The site posed a problem of mixed chemistry: a binder had to cover exposed hydrophobic side chains while accommodating the acidic groups beside them, which are costly to bury without polar partners. The target was a carrier domain-containing protein from the Rhizobium/Agrobacterium group, possibly a single domain of it, and the binder was a nanobody (VHH).

Target sequence: MRPAEREVVFSKRALAATITGIDSDDGADDMIVGLSLGEAILFVAEEAGIGASNAHVSYGESRTLSYTDCLSVYRDFGLSLKADAKS

Starting nanobody: QVQLQESGGGLVQPGGSLRLSCAASGFTFKYLLESWVRQAPGEGREWVSSILKSSGYTFYAKSVKGRFTIARDNVKNTLYLLMDSLKSDDTAVYYCAKLYDSGGRLRISWGQGTQVTVSS

The predicted pose of the binder on its target:
Amino acid sequence: MRPAEREVVFSKRALAATITGIDSDDGADDMIVGLSLGEAILFVAEEAGIGASNAHVSYGESRTLSYTDCLSVYRDFGLSLKADAKS
Amino acid sequence: QVQLQESGGGLVQPGGSLRLSCAASGFTFKYLLESWVRQAPGEGREWVSSILKSSGYTFYAKSVKGRFTIARDNVKNTLYLLMDSLKSDDTAVYYCAKLYDSGGRLRISWGQGTQVTVSS
Repeated sequence: MRPAEREVVFSKRALAATITGIDSDDGADDMIVGLSLGEAILFVAEEAGIGASNAHVSYGESRTLSYTDCLSVYRDFGLSLKADAKS
Repeated sequence: QVQLQESGGGLVQPGGSLRLSCAASGFTFKYLLESWVRQAPGEGREWVSSILKSSGYTFYAKSVKGRFTIARDNVKNTLYLLMDSLKSDDTAVYYCAKLYDSGGRLRISWGQGTQVTVSS
């Protein structure tokens, strides 16, 4: 992911996001809603770690971040994302 | 298989309060994120609140922020939703959901739901 792309993702951190690619107990794929894009990136990078490698973070109409995309944004903007979440 | 069971629902007047609980039984996975989700008759599922297991950060839907509180008791391994200033629009079946890592994949477990009815 290019630096300019990471900046654009960070600027959209308040948008609603969905984590997809998650297995449900009934065997169907499911999703987690309700997080902002910034919160979803923090969750992937800090809480889930490697366990999130199969998940994607979707936001806007068609934008999707892989696990490694989330880590790239976190490396550049993690402190700012944490500051937003605490307040 | 993990079994999640909600409790604490019921009939309450507008302005009232309830505390929902979610207990896990059976084999216990390490949960990463815990959520409350509700579904009113004829509607899709609506996310209500989440708490991150490790950091403890909490998040709320705009419709409930300031009225609902999500909390976790790590000793009892129990998730709570404290609901104050209840409105008729809060009437729904409330489900807990827990996200965990199983074999390198993220999985979600759902509870059976507890009915909350807010009616004058």

All structures and effects on binding were computed rather than measured, and may be in error. Residues are numbered sequentially along each chain, not by an antibody scheme.

## Step 1: L33I

The CDR1 mutation L33I gave a poorer predicted binder than the starting design. Leucine had rested against target F43, whereas the isoleucine variant could not be placed reliably. Since the two are isomers, the position of the branch probably mattered more than hydrophobicity.

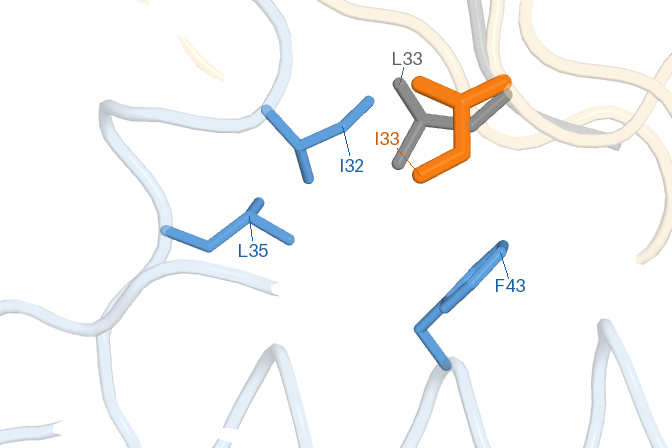
L33I near target I32, L35 and F43, with the old side chain in gray, the new one in orange and target residues in blue. Throughout, dashed lines are the polar contacts of just the one model drawn; the text counts only contacts that most of the models share.

## Step 2: D101Y

With D101Y in CDR3, the variant scored below the starting design. The aspartate had only grazed target G51, and tyrosine left the binding arrangement uncertain. A large ring may have been difficult to fit at this edge of the site.

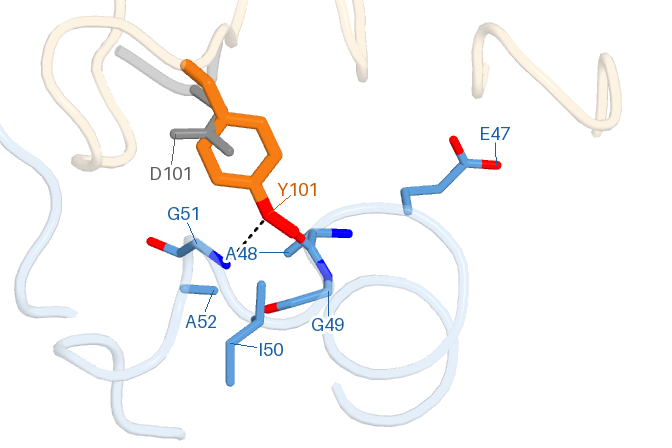
D101Y beside target residues E47 through A52.

## Step 3: K53G

K53G in CDR2 improved the modelled interface and was carried forward. Lysine and glycine each made only marginal contact with target E47. Elsewhere, binder S54 gained a hydrogen bond to E47, while binder L33 and W110 settled against target I32 and D30, respectively. Glycine's backbone freedom may have allowed the nanobody to seat more closely.

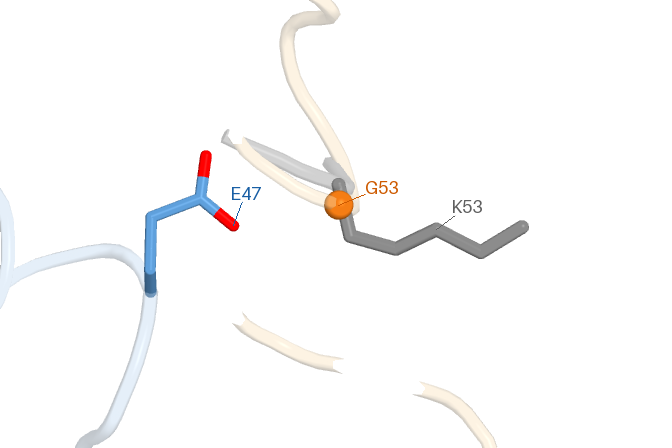
K53G shown with target E47.

## Step 4: R107G

R107G was expected to make a much weaker binder than the best design so far. The CDR3 arginine had lain against target D23 and hydrogen-bonded to the backbone of target S24. No dependable complex emerged with glycine, plausibly because it removed both these contacts and a positive charge facing an acidic strand.

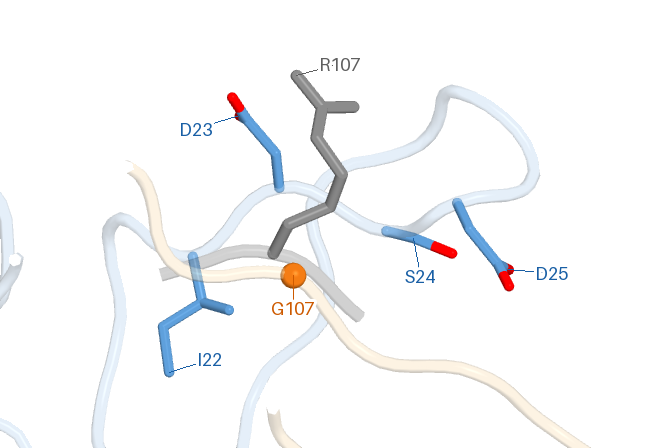
R107G alongside target I22, D23, S24 and D25.

## Step 5: L52H

The modelled interface deteriorated sharply with L52H in CDR2. Leucine had leaned on target E47, but the histidine variant had no well-defined placement. A rigid, polar ring may be a poor substitute for an aliphatic chain here, since even glutamate offers nonpolar carbons to pack against.

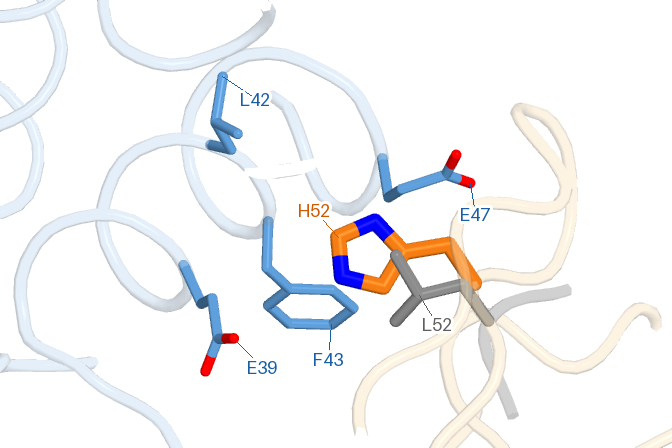
L52H among target E39, L42, F43 and E47.

## Step 6: D101R

D101R scored below the best design so far. Where aspartate had brushed target G51, arginine also reached target E47, A48 and G49, but all only lightly, and binder L32 lost its packing on A48. Together with the tyrosine result, this suggested that extra bulk at position 101 was unhelpful.

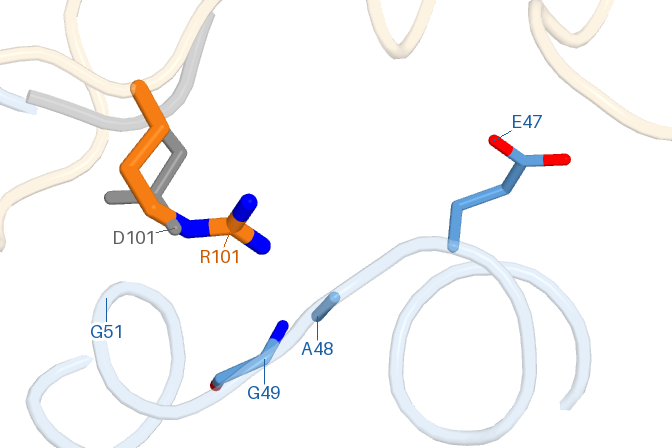
D101R with target E47, A48, G49 and G51.

## Step 7: S109H

S109H in CDR3 produced a far poorer predicted binder. Histidine, like serine, hydrogen-bonded to target D25, but the backbone bond from binder I108 to D25 disappeared. Binder L33 and W110 also stopped packing against target I32 and D30. The ring may have preserved its own contact at the cost of displacing its surroundings.

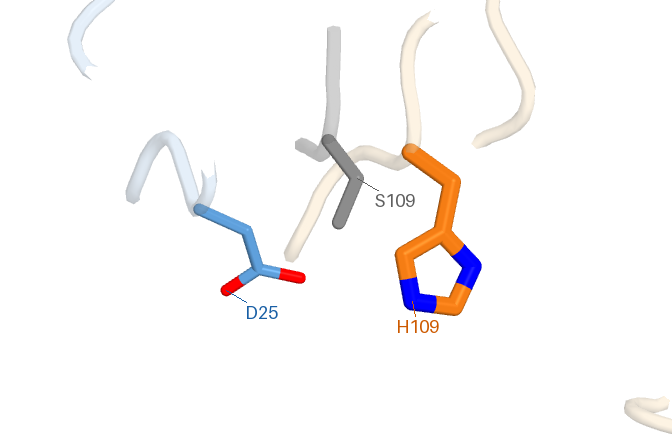
S109H next to target D25.

## Step 8: L32Y

The L32Y variant scored far below the best design so far. Tyrosine retained leucine's contacts with target F43 and A48 and added target E47. However, binder S55 lost its backbone hydrogen bond to E47, and binder L106 and W110 lost packing on target A48 and D30. The larger CDR1 side chain probably crowded the target helix.

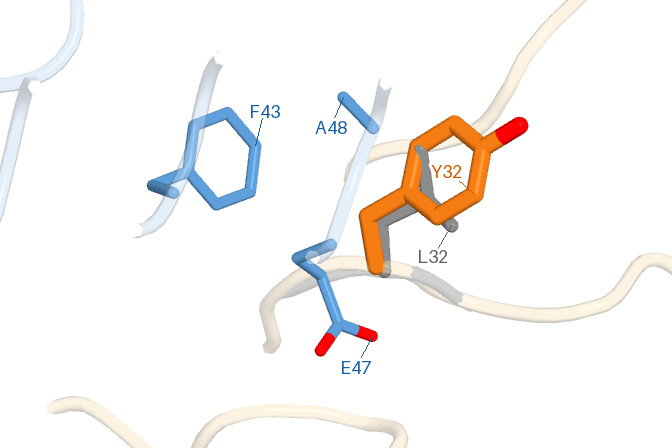
L32Y facing target F43, E47 and A48.

## Step 9: L106Y

L106Y made the modelled interface deteriorate severely. This CDR3 leucine had nestled among target I22, A48, G51 and A52, its backbone hydrogen-bonded to those of target D23 and G51. The tyrosine variant could not be positioned with confidence, consistent with a hollow too small for its ring.

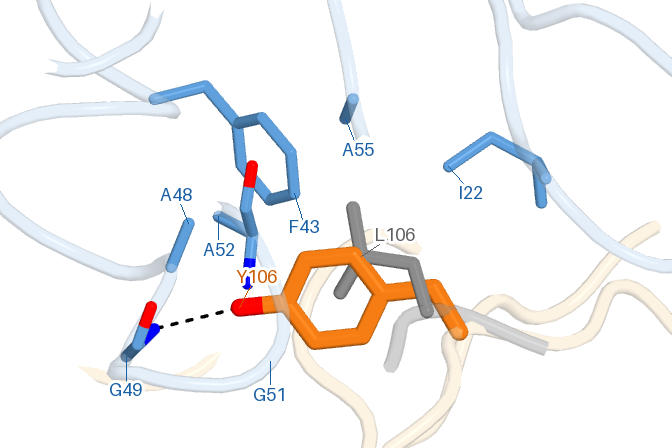
L106Y surrounded by target I22, F43, A48, G51 and A52.

## Step 10: R107T

A weaker binder was expected from R107T. Threonine made only glancing contact with target D23 and D25, giving up arginine's packing on D23 and its hydrogen bond to the target S24 backbone. As with glycine, the loss of reach and positive charge was a likely cause.

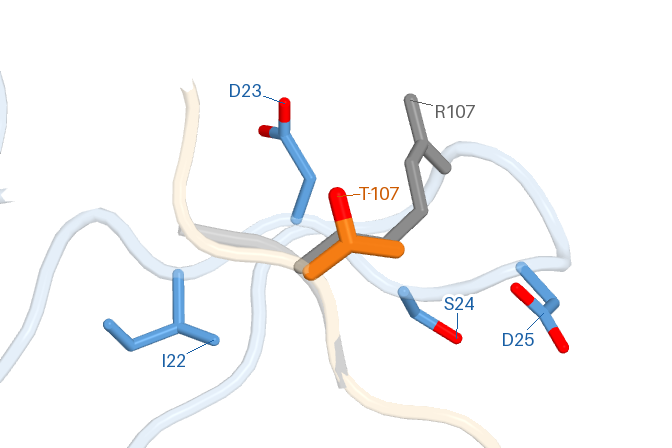
R107T beside target residues I22 through D25.

## Step 11: S109R

S109R gave a poorer predicted binder than the best design so far. Arginine replaced serine's hydrogen bond to target D25 with packing and a salt bridge. Meanwhile, binder L106 lost its backbone bond to target G51, and binder W110 its packing on target D30. Complementary charge apparently did not repay the cost of fitting a larger residue.

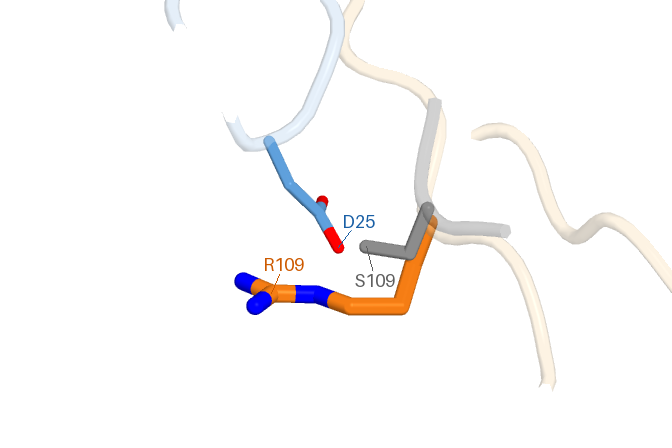
S109R shown with target D25.

## Step 12: R105K

R105K in CDR3 scored far below the best design so far. Lysine kept the salt bridge to target D23 and packed there, but lacked arginine's contact with target N54. Binder Y57 gained packing on target K86, while binder W110 lost it on target D30. Arginine's flat guanidinium group may have mattered, although these modest changes did not fully explain so large a drop.

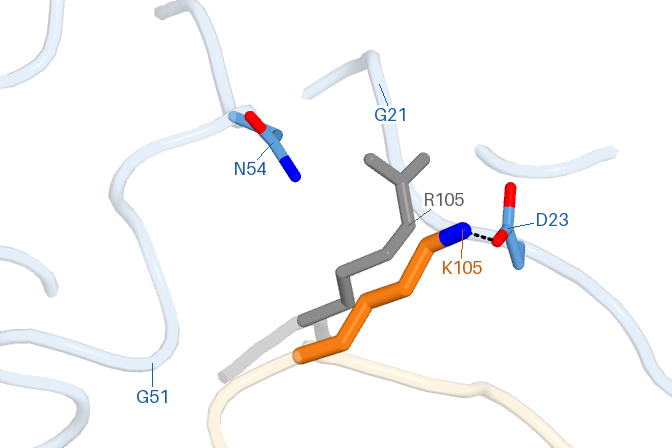
R105K near target G21, D23, G51 and N54.

## Step 13: I108D

The I108D variant was expected to be a far weaker binder. Isoleucine had contacted target I22, S24 and D30 while pairing its backbone with target D23 and D25. Aspartate yielded no trustworthy arrangement, perhaps because the surrounding acidic residues repelled its negative charge.

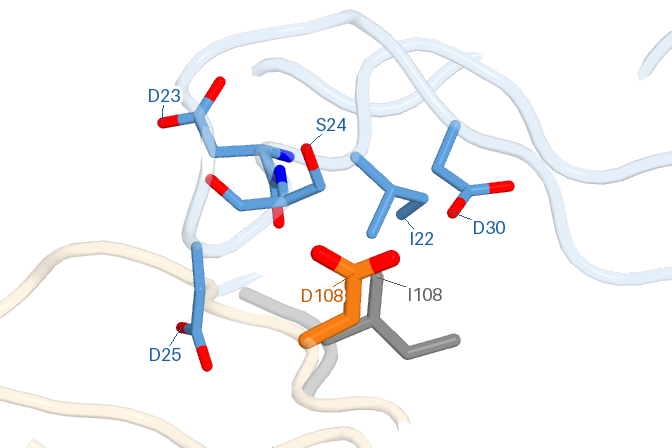
I108D laid onto the earlier design's pose, with target I22 through D25 and D30.

## Step 14: S54K

S54K in CDR2 gave a better predicted binder and joined K53G in the best design so far. Lysine kept the backbone hydrogen bond to target E47, traded serine's other bond to that residue for packing, and reached the backbone of target E46 with a hydrogen bond. A long, positive side chain plausibly suited this acidic stretch. The gain came although binder I108 lost packing on target S24 and its backbone bond to target D25, and binder W110 lost packing on target D30.

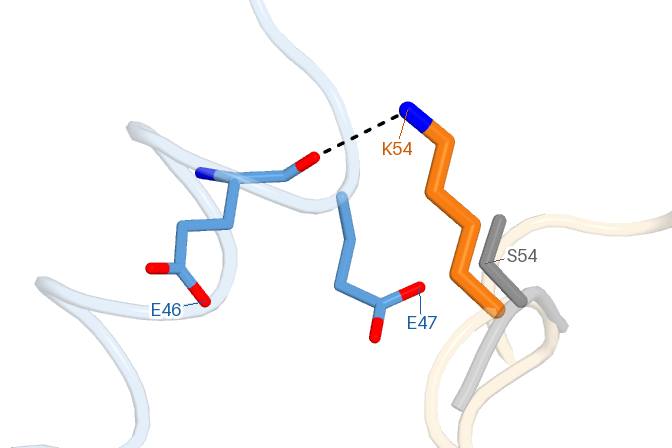
S54K alongside target E46 and E47.

## Step 15: L106P

With L106P, the modelled interface deteriorated greatly. Leucine had touched target I22, G51 and A52 and formed backbone hydrogen bonds with target D23 and G51; the proline variant had no reliable binding mode. Proline lacks an amide hydrogen and constrains the chain, so it probably disrupted this pairing as well as the packing.

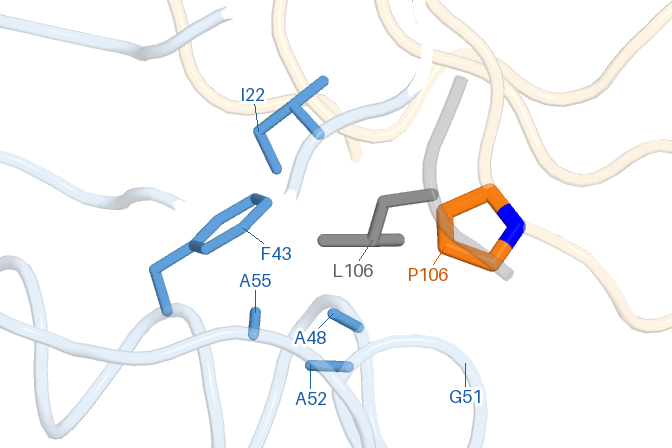
L106P laid onto the earlier design's pose, with target I22, F43, A48, G51 and A52.

## Step 16: L52M

L52M scored above the best design so far and was retained. Methionine lay against target F43 and E47, as leucine did by this stage. Binder Y57 gained contact with target L42, and binder L33 lost contact with target L35. The direct contacts did not explain the gain, though a flexible, unbranched nonpolar chain may have followed the helix surface better.

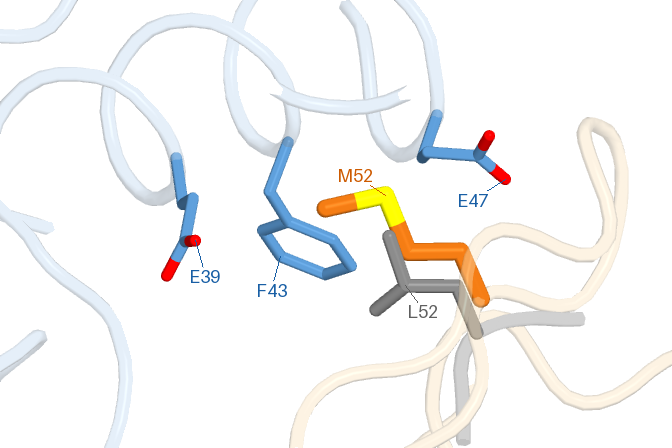
L52M with target E39, F43 and E47.

## Step 17: L99V

L99V in CDR3 was expected to make a stronger binder and was carried forward. Leucine had touched target I22, I32 and F43, whereas valine kept only I32. Binder L106 now reached F43, and binder F59 met target A85, suggesting that the shorter side chain made room for other residues to pack.

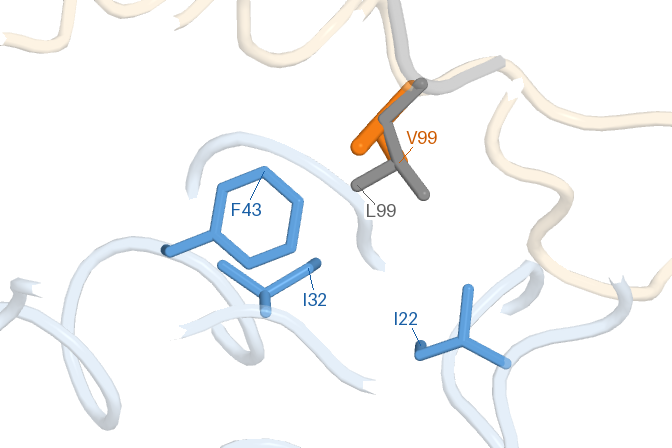
L99V among target I22, I32 and F43.

## Step 18: I108N

I108N scored about level with the best design so far and was not adopted. Asparagine preserved the backbone pairing with target D23 and exchanged packing on target I22 and D30 for a hydrogen bond to D30. That polar contact appeared to compensate, implying that hydrophobicity was not essential here.

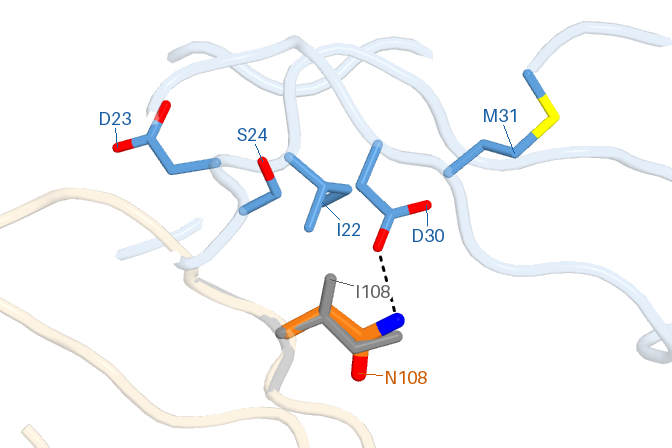
I108N near target I22, D23, S24, D30 and M31.

## Step 19: I108E

I108E yielded a poorer predicted binder. Glutamate kept the packing on target I22 and the backbone bond to target D23, adding another to target D25, while binder R45 gained a salt bridge to target D26. However, target D30 lost both its packing with this position and its hydrogen bond from binder W110, and binder L33 and R107 lost packing on target I32 and D25. As with aspartate, charge repulsion was a likely cause.

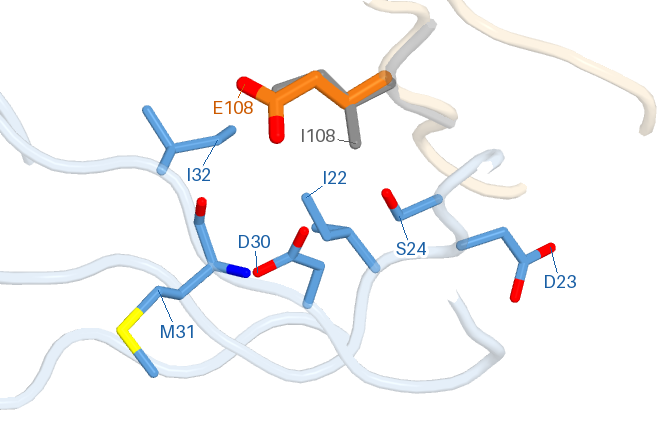
I108E beside target I22, D23, S24, D30, M31 and I32.

## The final design and the target's preferences

The best design overall carried K53G+S54K+L52M+L99V. It was a far better predicted binder than the start, with a confidently modelled interface.

Final nanobody: QVQLQESGGGLVQPGGSLRLSCAASGFTFKYLLESWVRQAPGEGREWVSSIMGKSGYTFYAKSVKGRFTIARDNVKNTLYLLMDSLKSDDTAVYYCAKVYDSGGRLRISWGQGTQVTVSS

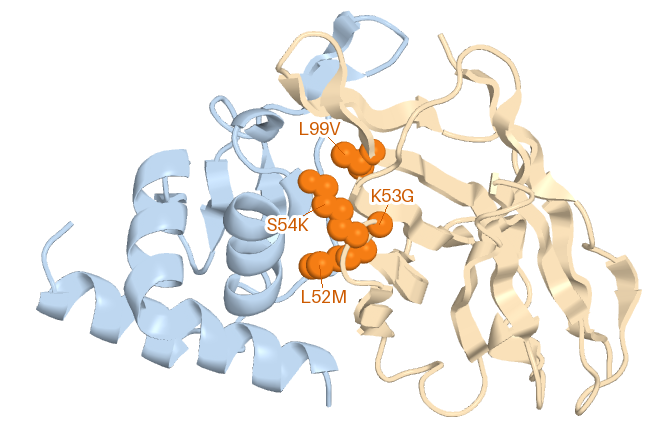
The final complex, with the target in pale blue, the binder in pale orange and side chains that differ from the start as orange spheres.

The predictions favored closely fitted nonpolar side chains over the patch around target I22, I32, F43 and A48: leucine at binder positions 32, 33 and 106, methionine at 52 and valine at 99. Binder W47, Y57 and F59 extended this cover but were not varied. Near target E47, glycine at binder position 53 and lysine at 54 were preferred, beside a hydrogen-bonding S55.

Along the target's acidic strand, the predictions favored backbone pairing through binder positions 106 and 108, arginine at 105 and 107, and a small serine at 109, with either isoleucine or neutral asparagine at 108. They argued against negative charge at 108, proline at 106, isoleucine at 33, polar rings at 32, 52 and 106, added bulk at 101 and 109, and shorter replacements for either arginine.